# Reshaping a nanobody against a putative regulatory protein from Mycobacterium avium complex

The starting design is a nanobody (VHH) whose three CDR loops all rest on a largely helical surface of its target, a putative regulatory protein from Mycobacterium avium complex.

Target sequence: MRQAVAEIVGAYGAQPSDQSAAEALIALFAETAWDKTNPNPHYWQRAILTAPHLLSESVLISDNDDRKLVELVATRMGVDAASDIRPSLLVHTGLATAQFILRRWLSSDTETKPPLHVQLKEALRVTLAGFD

Starting nanobody: QVQLVESGGGLVQAGGSLRLSCAASGSISSINVMGWYRQAPGKQRELVAAIDILGLTEYADSVKGRFTISRDNAKNTVYLQMNSLKPGDTAVYYCNLQQLIAALFFRYWGQGTQVTVSS

The predicted pose of the binder on its target:
Amino acid sequence: MRQAVAEIVGAYGAQPSDQSAAEALIALFAETAWDKTNPNPHYWQRAILTAPHLLSESVLISDNDDRKLVELVATRMGVDAASDIRPSLLVHTGLATAQFILRRWLSSDTETKPPLHVQLKEALRVTLAGFD
Amino acid sequence: QVQLVESGGGLVQAGGSLRLSCAASGSISSINVMGWYRQAPGKQRELVAAIDILGLTEYADSVKGRFTISRDNAKNTVYLQMNSLKPGDTAVYYCNLQQLIAALFFRYWGQGTQVTVSS
């Protein structure tokens, strides 16, 4: 579980250095979105709906991994994470937005719903607009 | 990072059986799906079977009734029991792990193991 969040920390750090803190997080979520890489989306929808508590566990991160991600965000913002709340707010707002959108998207009819990566990008642009 | 190690492939006569194994190690989420895909020469890689942590399975129509997927969650290991093998099952079989981490989707592939079914 702790090791799984290391994937996100690494992927965020690898985003282009000319992206803002919010842009890098939005790009990460849009590029790694379920619908861009998942070969079995209908199977996954069934799997999560039969065990919805597992979805909540997919966003749990250790305090150490949370701190690492917040530190990378703070670096892009040019601030000290210990004295500026904005890096933590961006991370937690972004994660909560992504979880909400994924859960909502999984509950819709597959044939009529917009692509997840589009919805994530739009929602994150709205919720993270104040951080740039 | 996730590493997948496959074993159990080989040469077998039509009608025979093989058991594939794949052990996963590394950064593994509590929400994951393990499975097997196969690719014959000149064809696209296709799903053979998949199984989640609660045992929900999916099979390609061409293998239903002949192949059985199972997993050991404590070992992060997936197994494919292949019975009544046909020459058309000849392919490289790839272990696959798919996982959801904070609404992000990651997928990983093994190196592949050759299965050859002779007439």

Numbering is sequential along each chain, not by an antibody scheme. In CDR1, I31 lies against target W44, L54, L55 and S58. CDR2 gathers around target Y43 and R46. CDR3 reaches furthest, setting L100 and F105 against target W44, and L104 against target I8, L28, F29 and T32.

All structures and effects here come from computation, not from experiment. Each round makes replacements in the nanobody and compares the result with the incumbent, the best design so far.

## Round 1: D52S and Y108F

Together, D52S and Y108F are expected to enhance affinity. In CDR2, serine keeps the backbone hydrogen bond to target Y43 but gives up the aspartate's packing on Y43 and A47. In CDR3, F108 still lies against target E7, without the tyrosine's hydrogen bond. These losses do not explain the gain, and neither replacement can be credited alone. Both are kept.

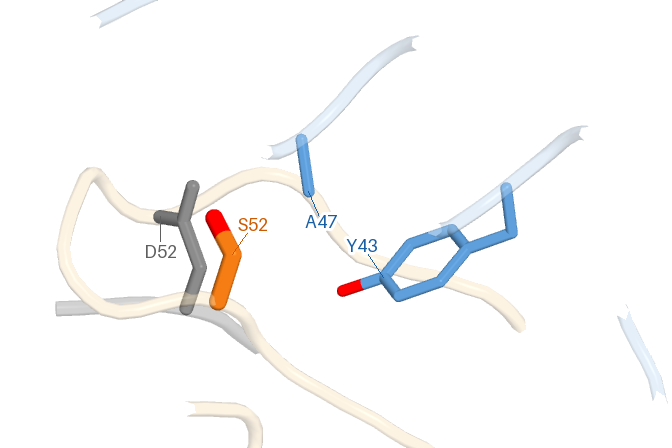
D52S beside target Y43 and A47, with the old side chain gray, the new one orange and target residues blue. Throughout, dashed lines are the polar contacts of just the one model drawn; only those that persist from model to model count as bonds in the text.

## Round 2: L54E

With L54E in CDR2, predicted binding is stronger. Leucine and glutamate both touch target A51, and A103 in CDR3 picks up target L120. The direct contact does not account for the improvement, though this spot may suit a polar side chain. E54 joins the incumbent.

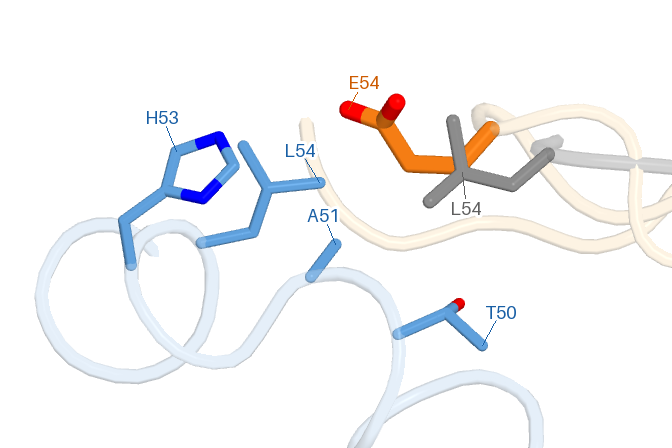
L54E with target T50, A51, H53 and L54.

## Round 3: E54K and L100N

E54K with L100N is expected to reduce affinity sharply, and no reliable pose emerges. Lysine reverses the charge beside target A51. Asparagine puts a polar amide where the CDR3 leucine meets target W34, W44 and L102, plausibly a poor trade among hydrophobic neighbors. Either could be responsible, and both are dropped.

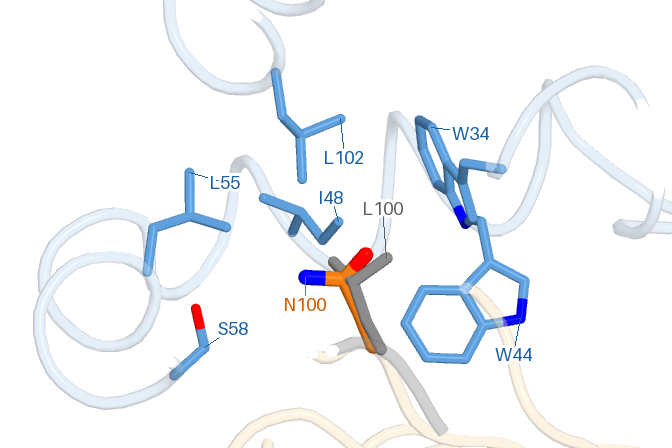
L100N with target W34, W44, I48, L55, S58 and L102.

## Round 4: S29R and F108L

S29R and F108L leave predicted binding about the same. In CDR1, S29 only grazes target Q3 and A4, whereas arginine reaches the backbone of target L60. Position 108 moves from target E7 to A4. The pose shifts, and both I31 and L100 lose target W44, so gains and losses may cancel. The incumbent stays.

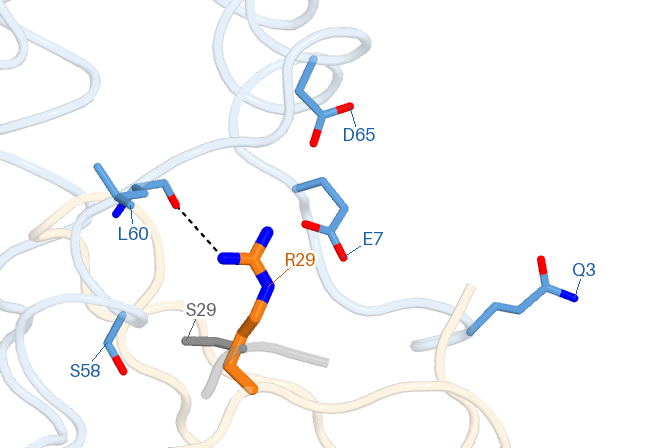
S29R with target Q3, E7, S58, L60 and D65.

## Round 5: I31A and E54M

Predicted binding is weaker with I31A and E54M. Isoleucine sits snugly against target W44, L54, L55 and S58, while the small alanine hardly reaches that surface. Methionine keeps the contact with target A51 but removes the charge. Lost hydrophobic packing is a likely contributor, though it is not isolated. Neither is kept.

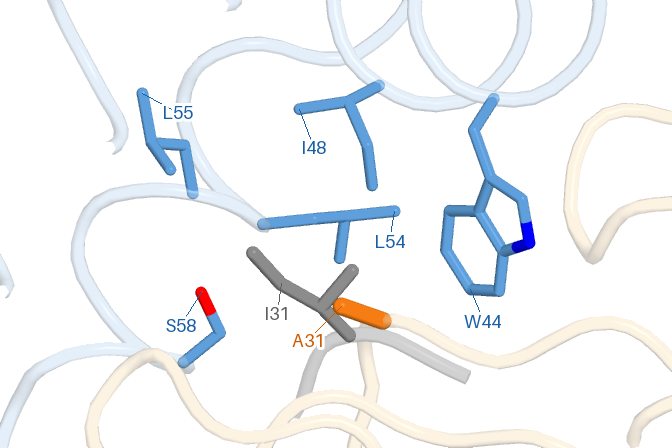
I31A with target W44, I48, L54, L55 and S58.

## Round 6: Q98K and A102P

Q98K and A102P, both in CDR3, make predicted binding much weaker, with no dependable placement of the nanobody. In the incumbent, Q98 hydrogen-bonds to target W44, and A102 pairs backbone to backbone with target S58. Lysine cannot accept a hydrogen bond as glutamine can, and proline has no backbone NH, so either might undo an anchor. The pair is discarded.

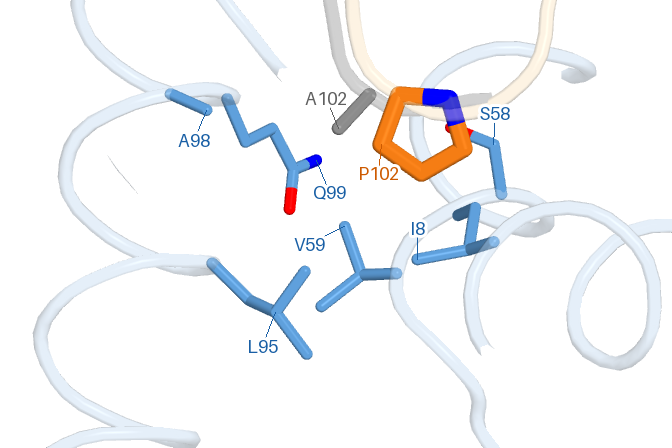
A102P with target I8, S58, V59, L95, A98 and Q99.

## Round 7: Q99I and L104I

The CDR3 replacements Q99I and L104I are expected to enhance affinity. Q99 just brushes target W44, and isoleucine there has no lasting contact. I104 retains target I8, F29 and T32 but loses L28, while nanobody F106 gains target A4. The contacts offer little explanation, although beta-branched side chains might steady the loop. Both carry forward.

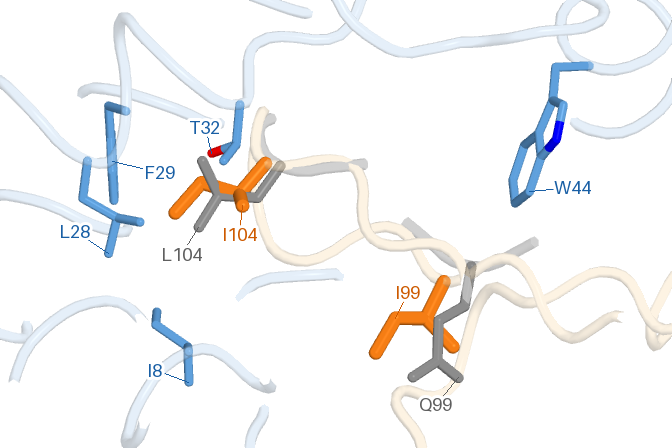
L104I and Q99I with target I8, L28, F29, T32 and W44.

## Round 8: E54L and I101P

Combining E54L with I101P is expected to reduce affinity greatly, and the pose becomes uncertain. E54L undoes the favorable change from round 2. In the incumbent, I101 in CDR3 only skims target S58, so any harm from proline may come from restricting the loop's backbone. The incumbent is unchanged.

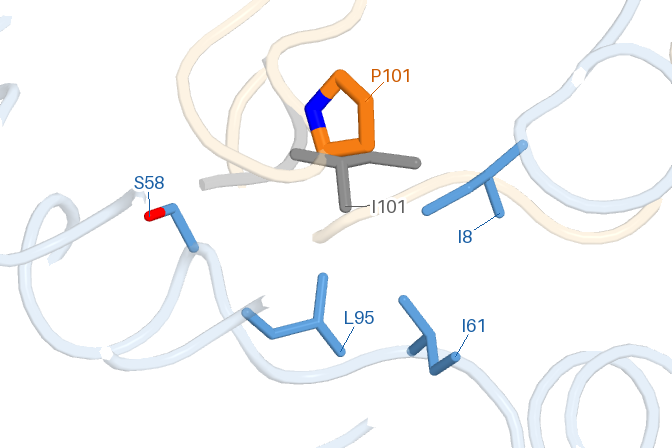
I101P, laid onto the earlier design's pose, with target I8, S58, I61 and L95.

## Round 9: S27Y and F106L

Predicted binding is much stronger with S27Y and F106L. In CDR1, S27 has no stable contact by now, but Y27 forms a backbone-to-backbone hydrogen bond with target M1. In CDR3, F106 touches target A4, E7 and I8, and the smaller leucine keeps only I8.

The pose also shifts. I31 gains target A51 and a backbone hydrogen bond to target S58, and framework L47 meets target P39, while CDR3 loses some contacts with target W34 and L102. The benefit may lie in this reseating more than in either side chain. The pair becomes part of the incumbent.

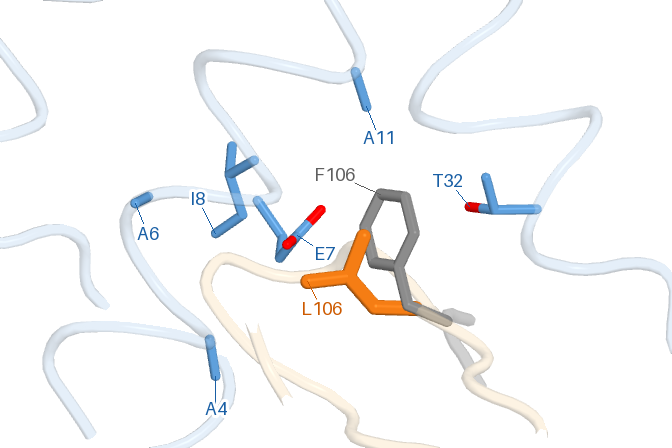
F106L with target A4, A6, E7, I8, A11 and T32.

## Round 10: I104E and F108V

I104E and F108V leave predicted binding far weaker. In the current pose, I104 nestles among target I8, L28, F29 and T32. Glutamate hydrogen-bonds to T32 but loses I8 and L28, and a charge in this oily patch is probably costly. Valine no longer holds target E7. Nanobody E54 also loses a hydrogen bond that it now makes to target H53. Both are rejected.

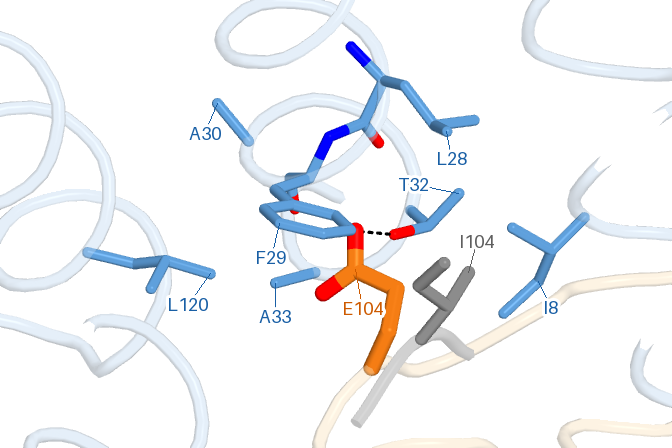
I104E with target I8, L28, F29, A30, T32, A33 and L120.

## Round 11: A103P and F105Y

A103P plus F105Y, in CDR3, is expected to reduce affinity substantially. Proline keeps target A98 and adds F29, but loses the alanine's backbone pairing with target S58. Tyrosine keeps target W44 and adds W34, yet gives up T32, A33 and L116, including a backbone hydrogen bond to T32. Both changes plausibly unseat the loop, and neither is retained.

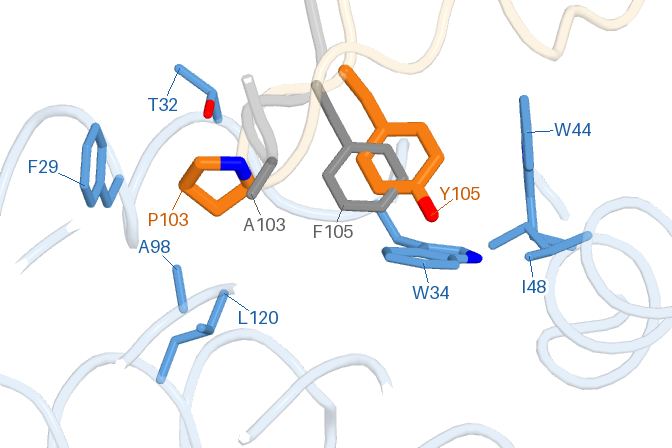
F105Y and A103P with target F29, T32, W34, W44, I48, A98 and L120.

## Round 12: I31M and R107N

With I31M and R107N, predicted binding is much weaker. Methionine still covers target W44, I48 and L54 and adds A47, but loses A51 and S58, so hydrophobicity alone may not replace isoleucine's shape. In CDR3, R107 hydrogen-bonds to the backbone of target T32 and lies against acidic D35. Asparagine bonds to the backbone of target T37 instead and offers no positive charge. The incumbent holds.

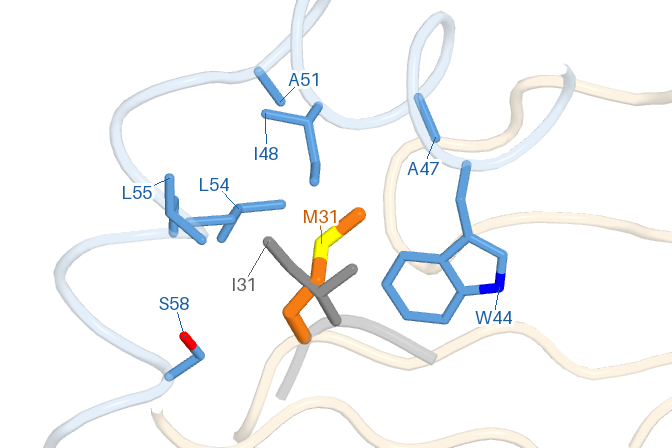
I31M with target W44, A47, I48, A51, L54, L55 and S58.

## Round 13: S29E and L56Q

S29E and L56Q are expected to reduce affinity. S29 now hydrogen-bonds to target E57, and glutamate there brings like charges together, which probably repel. In CDR2, glutamine preserves the backbone hydrogen bond to target Y43 but trades the leucine's packing on Y43 and R46 for T50. Both are set aside.

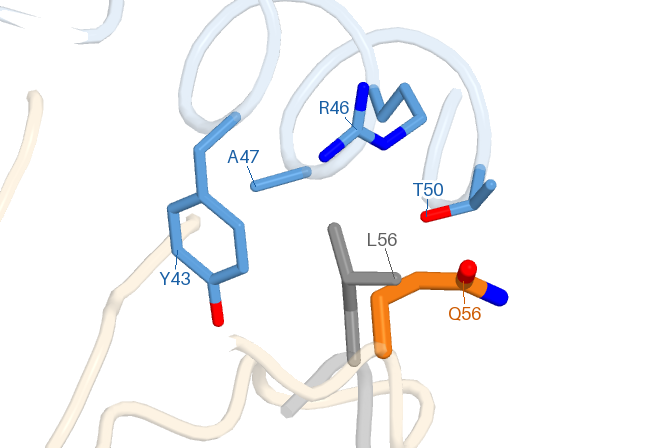
L56Q with target Y43, R46, A47 and T50.

## Round 14: S30N and L56F

For S30N with L56F, predicted binding is weaker. In CDR1, asparagine turns a glancing contact into a hydrogen bond with the backbone of target E57. Phenylalanine keeps the leucine's contacts with target Y43 and R46. Nanobody E54 loses its packing on target H53, but otherwise the contacts leave the decline unexplained. Neither carries forward.

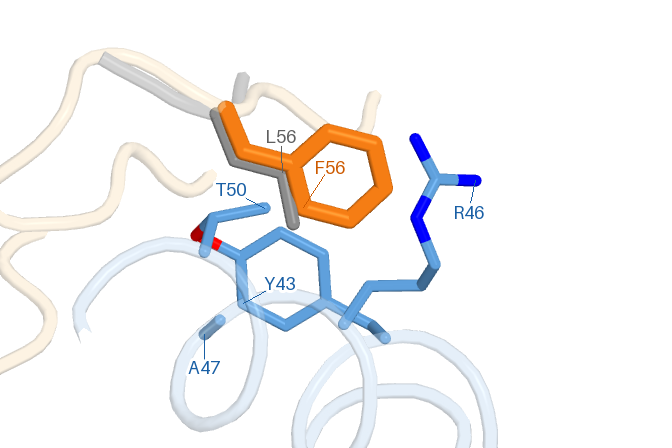
L56F with target Y43, R46, A47 and T50.

## Round 15: F108H

F108H alone is expected to reduce affinity. Histidine replaces packing against target E7 with a hydrogen bond to it. Elsewhere, new contacts form with target T37, but L100 loses target W44, L47 loses target P39 and E54 loses its packing on target H53. The polar bond apparently does not repay the disturbed packing, and F108 stays.

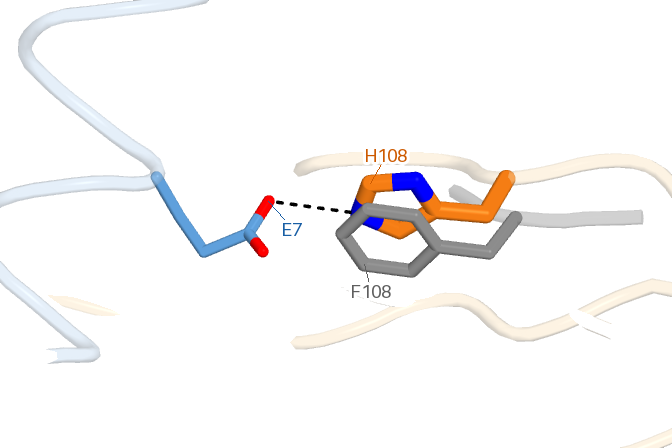
F108H with target E7.

## The resulting design

The best design is the incumbent from round 9, carrying S27Y, D52S, L54E, Q99I, L104I, F106L and Y108F. Its modelled interface is confident, and its predicted binding is much stronger than the starting nanobody's.

Final nanobody: QVQLVESGGGLVQAGGSLRLSCAASGYISSINVMGWYRQAPGKQRELVAAISIEGLTEYADSVKGRFTISRDNAKNTVYLQMNSLKPGDTAVYYCNLQILIAAIFLRFWGQGTQVTVSS

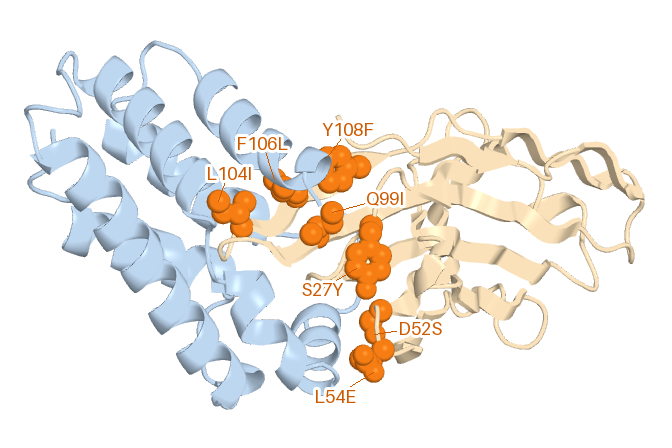
The whole final complex, with the target pale blue, the nanobody pale orange and side chains that differ from the start as orange spheres.

## What this target wants

The predictions favor a hydrophobic center with polar edges. Nanobody I31, L100 and F105 gather around target W44, while I104 and L106 cover the patch around target I8. Isoleucine is favored at 31, and an uncharged aliphatic side chain at 104. Backbone hydrogen bonds from positions 100, 102 and 103 to target S58 appear to hold CDR3 in place, and every variant with proline at 101, 102 or 103 has much weaker predicted binding.

At the edges, the models favor glutamate at 54 near target H53, leucine at 56 against target Y43 and R46, and Q98 and R107 near target D35. They also keep tyrosine at 27, serine at 52 and a nonpolar side chain at 108, where phenylalanine and leucine both appear workable.

The predictions argue against polar or charged groups in the hydrophobic center, an acid at 29 facing target E57, and hydrogen bonds gained at the cost of packing. Only L54E and F108H are tested alone, so the other preferences are inferences from paired replacements and modelled contacts.